# A nanobody against a FeoA-like domain

The target, a ferrous iron transporter FeoA-like domain-containing protein from Campylobacterota: MKITETKIGENYTVVKLHTQGSLRQRFISFGILKGVTIRYMGRTSLKGTYEIRVGKMSIALREQEANKIEVKKYEND

The starting nanobody: EVQLVESGGGLVQPGGSLRLSCAASGFTISTDDMAWFRQAPGKEREFVAESDPDGNTDYGASVVGRFTMSRDDSKNTVYLQMNSLRAEDTAVYYCAALIDAGDVIYRMYWGQGTLVTVSS

Structure prediction before any mutation:
Amino acid sequence: MKITETKIGENYTVVKLHTQGSLRQRFISFGILKGVTIRYMGRTSLKGTYEIRVGKMSIALREQEANKIEVKKYEND
Amino acid sequence: EVQLVESGGGLVQPGGSLRLSCAASGFTISTDDMAWFRQAPGKEREFVAESDPDGNTDYGASVVGRFTMSRDDSKNTVYLQMNSLRAEDTAVYYCAALIDAGDVIYRMYWGQGTLVTVSS
């Protein structure tokens, strides 16, 4: 599922980045890559962006960029 | 390191006024979108106000006409003037910054919040 379709504040695991080139490298540089846990924090109302939390860091992406992050529900032990 | 520090929260009676401040460090606010949000207990975060670098402002429907956001670039500080306060304005108020990180990615920074309680 896309990150923007997830429940706000819940843990999800990245399964695929649907991008290449410089944007892919930028996602990786922010720690967004397969197997990493991220959280969708909702729309920001700022510049039409969506807030994504990676560890203690927050980034904001417009819908087109956010839709390139495919996730699955985080499974606890 | 980017930091946002809110101040000015407190207890105020309905109909009163309060001015919040957010001092920024680690970046210059003149080039970034700055915003105020609030969160009441048990509710989702609510957009309150935004100020962009061009001087445009925008407000949430619940506060428009009562709240005014402003900037002081010389002090690297934004303000929220809250007038005609109501009980439903009770919340923790957060300052936020949206900073361009290149390649269509932004960094989102949050302050720790300041509590505003409106009670008779």

Numbering runs sequentially along each chain, without an antibody scheme. All structures and binding effects were computed, not measured.

The target site comprised a helical face (L23, R26, F27, F30), strands carrying E51 and M57 through L61, and a loop bearing L46 and K47. The binder's CDR3 lay across the helix and paired with a strand, backbone to backbone, while residues from its framework and all three CDRs surrounded the loop. Every mutation was in the binder, and the starting design was the first running best.

## CDR3 across the helix and strand

Round 1 combined V104M, I105L, Y106S and R107Y. On the target, V104 had touched E65, I105 the helical face, Y106 K47, T49 and A60, and R107 F30 and M57. Predicted affinity fell sharply. No reliable complex emerged, and no single mutation could be blamed.

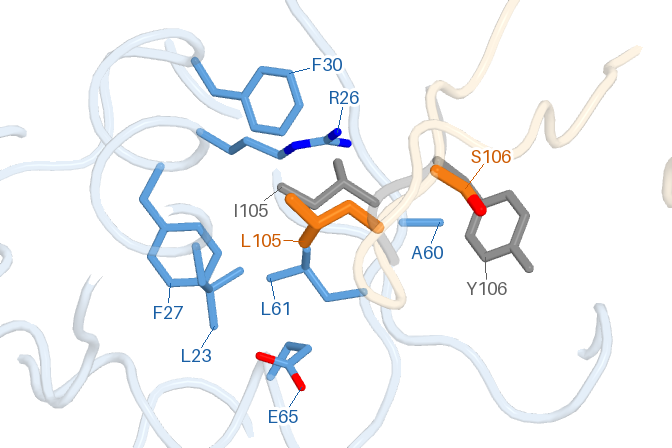
I105L and Y106S near target F27, F30 and A60, with old side chains gray, new ones orange and target residues blue. Each close-up shows one of several predicted models, with close polar atoms joined by dashes; the text follows the consensus of the predictions, so the two can differ.

Round 2 tried D103G, removing a side chain that rested against target R26. Next to the running best, the variant was predicted to bind about equally well, and it was not kept. Glycine made no lasting contact, suggesting that the aspartate had contributed little.

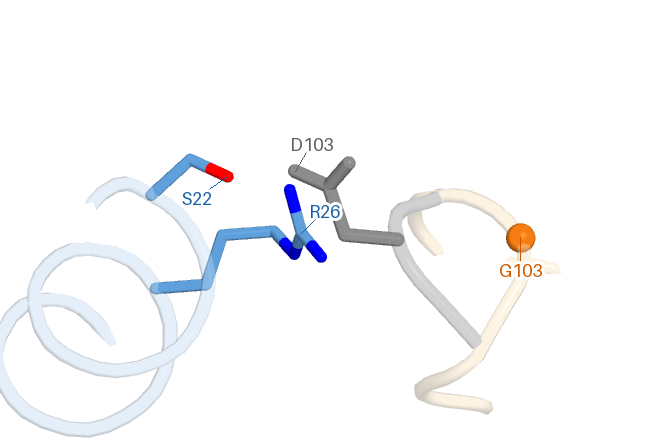
D103G beside target S22 and R26.

Round 3 made V104Y, where valine had touched target E65. The computed consequence for binding was negligible, and valine stayed. Tyrosine leaned on target R62 instead, apparently an even trade.

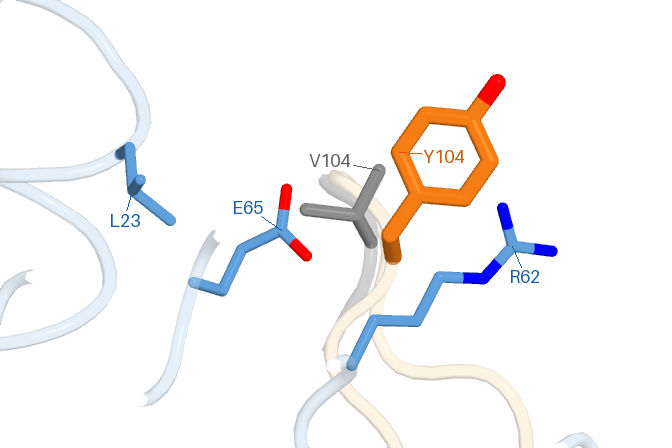
V104Y with target L23, R62 and E65.

Round 4 joined G102F, Y106H and R107K. G102 had grazed target R26, while Y106 and R107 lined the strand. Modelled affinity dropped steeply. The binder could not be placed with confidence, even though lysine preserved the charge at 107.

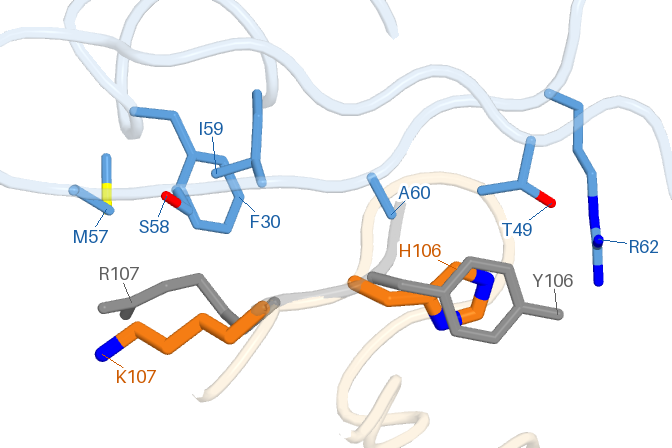
Y106H and R107K near target F30, M57 and A60.

Round 5 tested R107G alone, removing the side chain lying against target F30 and M57. The variant was predicted to bind far worse than the running best and had no dependable docked structure. Both partners are nonpolar, so arginine probably supplied packing through its long stem and flat tip.

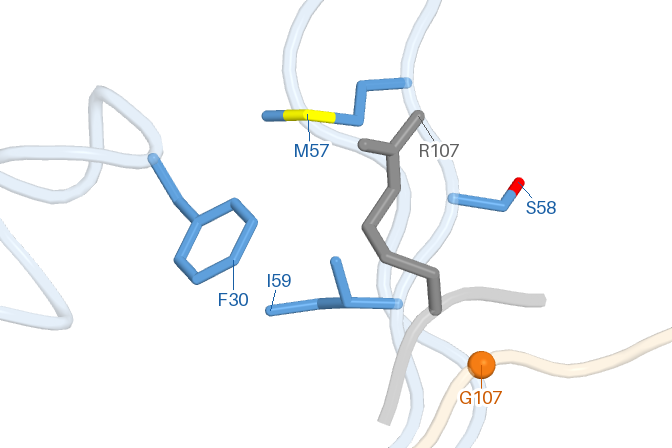
R107G beside target F30 and M57.

Round 6 introduced I105D among target L23, R26, F27, F30 and L61, which had surrounded the isoleucine. The result was a large predicted loss of binding. No convincing complex formed, plausibly because burying a carboxylate in a mostly oily pocket strips away its water.

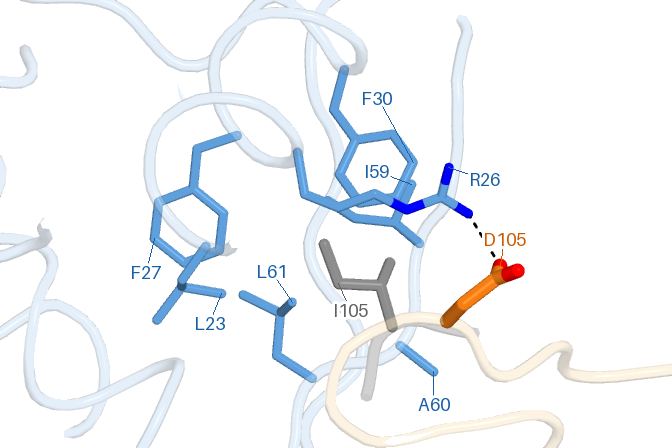
I105D among target L23, F27, F30 and L61.

Round 7 combined A101G, G102L, R107K and M108I. The backbones of A101 and M108 had hydrogen-bonded to target R26 and S58, respectively; G102 lay near R26, and R107 on F30 and M57. Expected affinity weakened greatly. With the binding geometry uncertain, contacts offered no explanation.

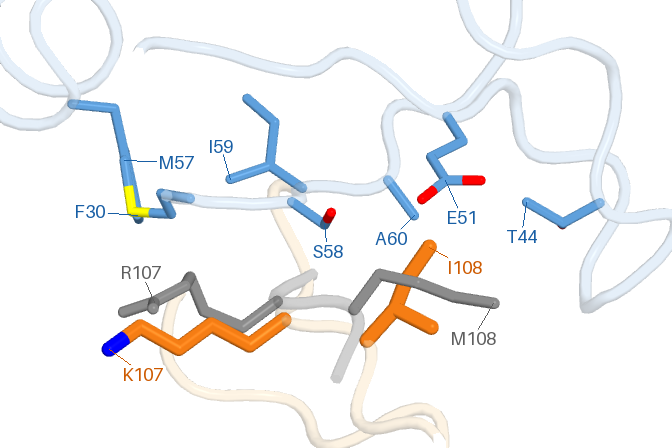
M108I and R107K near target T44, M57 and S58.

Round 8 tried I105F in the pocket between the target's helix and L61. This variant was predicted to bind better and became the running best. Phenylalanine kept isoleucine's partners and also reached target I59, while binder G102 gained a backbone hydrogen bond to target R26. The larger ring probably filled the pocket more completely.

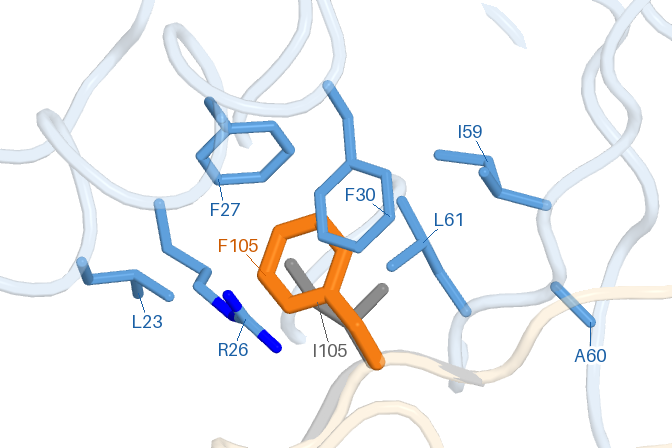
I105F among target F27, F30, I59 and L61.

## Around target R26 and L46

Round 9 brought D103L, V104F, Y106P and R107Y. D103 now formed a salt bridge with target R26, V104 touched E65, and the other two lined the strand. Computed binding suffered heavily, and no trustworthy arrangement remained. One possible cause was proline, which lacks the amide hydrogen for backbone pairing with target A60.

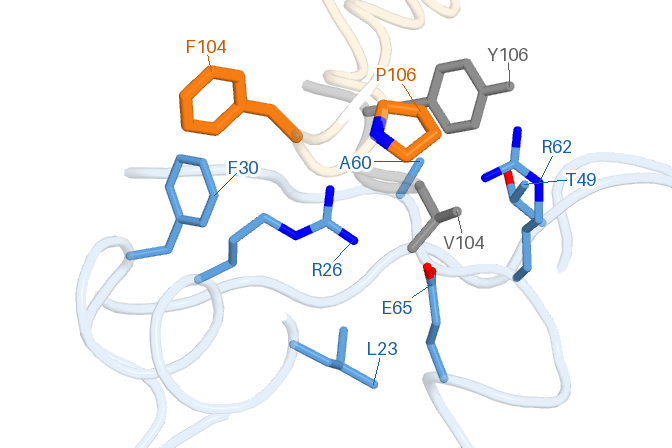
Y106P and V104F near target T49, A60 and E65.

Round 10 made E50N, A101D and R107N, at residues that had met target L46, R26 and the F30/M57 pair, respectively. Predicted affinity was much weaker, with the binder's placement unresolved. Losing R107 may have sufficed, as in round 5.

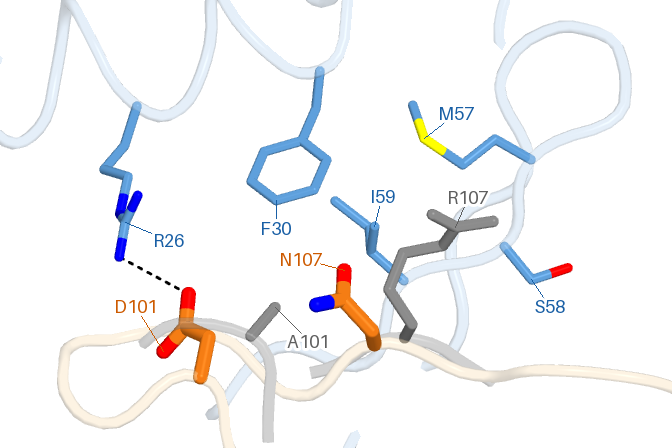
R107N and A101D near target R26, F30 and M57.

Round 11 combined E50V, G102D, V104S and R107K, whose original residues had contacted target L46, R26, E65 and the F30/M57 pair. Next to the running best, modelled binding was far poorer. No well-defined complex was available to separate the causes.

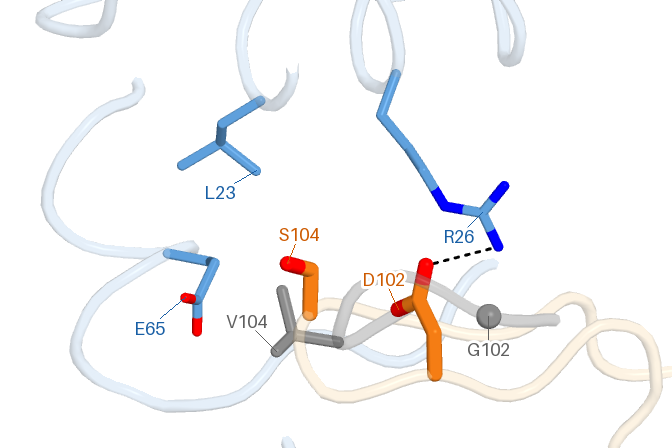
V104S and G102D with target L23, R26 and E65.

Round 12 tested G102N alone, where the glycine backbone had hydrogen-bonded to target R26. The predicted consequence was a large loss of binding. Asparagine still touched R26, but the backbone bonds from both 101 and 102 disappeared. Binder F105 and Y106 also lost packing against target L23 and A60, respectively. New contacts, including framework packing on target L46, did not compensate. Glycine probably permitted a loop shape that a side chain disturbed.

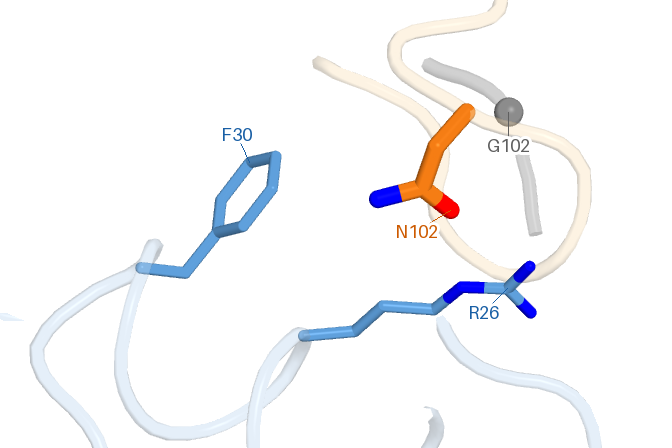
G102N beside target R26 and F30.

Round 13 joined A101G, F105Y and R107H, at residues that had met the target's R26, pocket and F30/M57 pair. Computed affinity declined severely, leaving no credible docking. Tyrosine's hydroxyl may have suited the pocket poorly, but R107 was lost too.

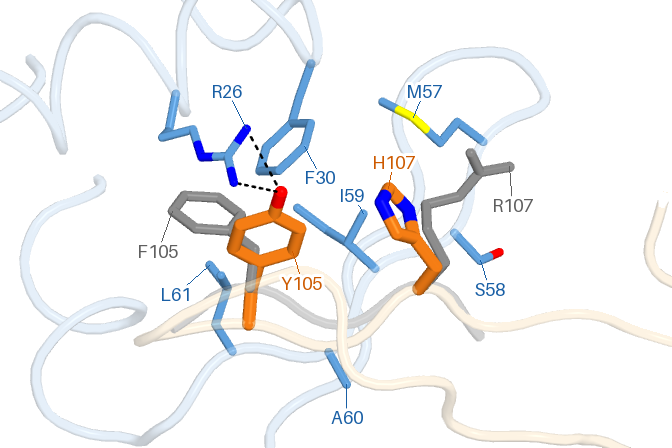
F105Y and R107H near target F30, M57 and L61.

Round 14 made G102R, D103E and F105M. The first two positions had held target R26, and F105 had filled the pocket. The variant was predicted to bind worse than the running best. R102 only brushed target R62, E103 touched R26 without a salt bridge, and binder A101 lost its hydrogen bond. M105 gained a backbone bond to target R26 but missed L23 and I59. A shifted loop and an emptier pocket likely outweighed the gains, which included a salt bridge from binder E50 to target K47.

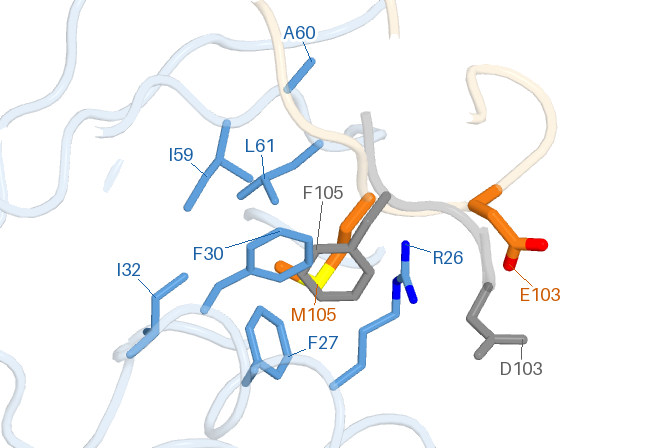
F105M and D103E near target R26, F27 and F30.

## CDR1, CDR3 and the target loop

Round 15 combined D33N, F105Y, Y106H and R107H. D33 had paired with the charge of target K47, and the others spanned pocket and strand. A large loss of predicted binding followed. The complex was too uncertain to interpret, though replacing R107 was again a plausible cause.

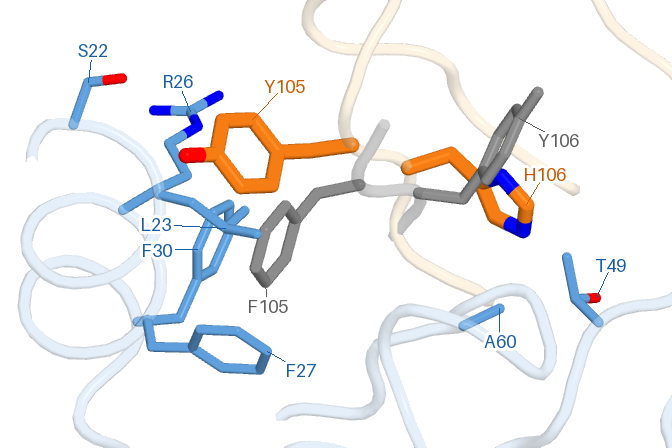
Y106H and F105Y, with the variant overlaid on the earlier design's pose, near target F27, F30, T49 and A60.

Round 16 introduced T31P, I99V, D103E and M108L. T31 and I99 had no persistent target contacts, D103 was salt-bridged to target R26, and M108 touched T44, L46 and S58. Predicted affinity improved, and all four mutations were carried forward. E103 kept the salt bridge, while L108 retained the backbone bond to S58 and exchanged T44 and L46 for target E51. Altered packing or steadier loops might have helped, but no mutation was isolated.

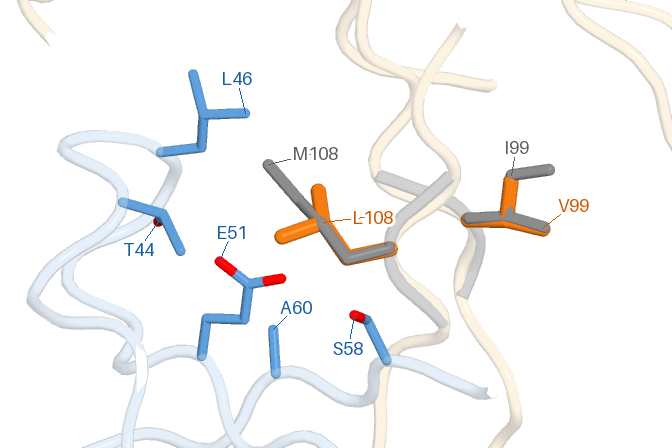
M108L and I99V near target T44, E51 and S58.

Round 17 tried L98F, A101P and F105S. L98 had rested on target L46 and K47, A101 had bonded to R26, and F105 had occupied the pocket. Next to the running best, expected binding was far worse, and no clear binding mode emerged. Small, polar serine probably left the pocket unfilled, though the other mutations could have contributed.

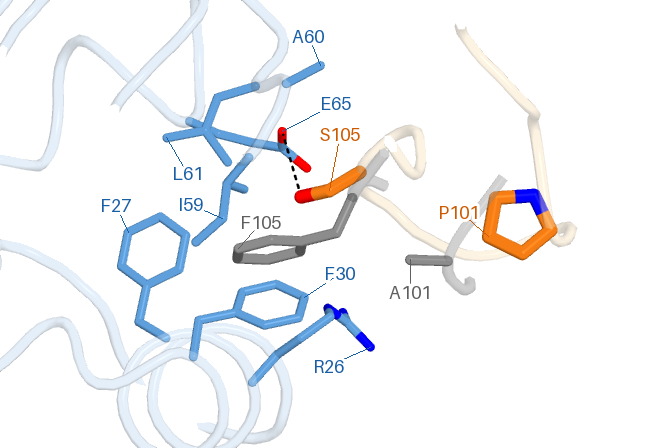
F105S and A101P near target R26, F27 and F30.

Round 18 made D32H, D33L and D54S. Only D33 had steadily touched the target, through packing and a salt bridge with K47. The computed consequence was a gain in binding, and the mutations were kept. L33 gave up the bridge but lay against both L46 and K47, and binder F47 also reached target L46. Nonpolar cover for that leucine may have outweighed the ion pair, although removing the other two negative charges could also have mattered.

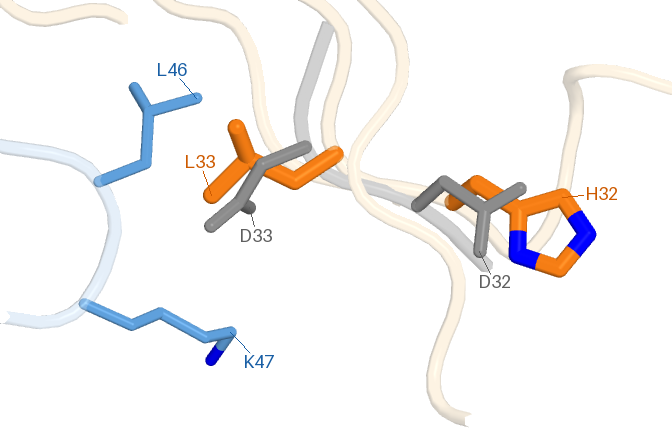
D33L and D32H beside target L46 and K47.

## The whole interface

The overall best design came from round 18: EVQLVESGGGLVQPGGSLRLSCAASGFTISPHLMAWFRQAPGKEREFVAESDPSGNTDYGASVVGRFTMSRDDSKNTVYLQMNSLRAEDTAVYYCAALVDAGEVFYRLYWGQGTLVTVSS

It carried T31P, D32H, D33L, D54S, I99V, D103E, I105F and M108L. Its interface was confidently modelled, and its predicted binding far exceeded the starting design's.

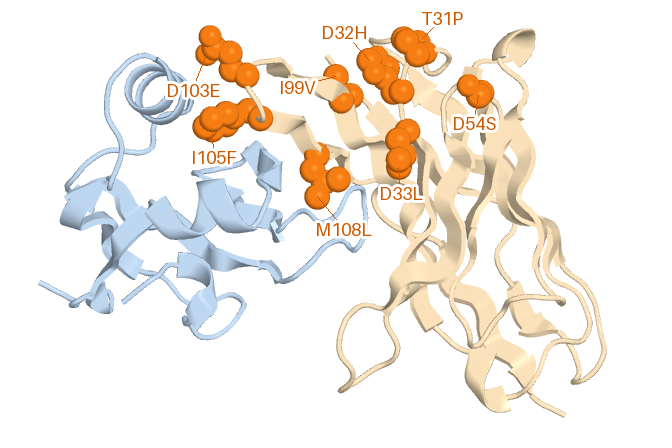
The final complex, with the target pale blue, the binder pale orange and side chains that differ from the start as orange spheres.

Against the target's helix, the predictions favored a large hydrophobe at binder position 105, with phenylalanine the best tried, glycine at 102 beside target R26, and arginine at 107 across target F30 and M57. Every variant lacking R107 fared far worse, though only glycine was tested alone. Positions 103 and 104 each tolerated a substitution.

Along the strands, the favored design paired the backbones of Y106 and L108 with target A60 and S58, while framework R45 and W110, never varied, held target E51. Around target L46 it placed mostly nonpolar side chains: L33, A35, F37, F47 and L98. The evidence at 33, 106 and 108 came only from combined mutations.

Above all, the predictions argued against burying an acid at 105, adding a side chain at 102, or giving up the arginine at 107.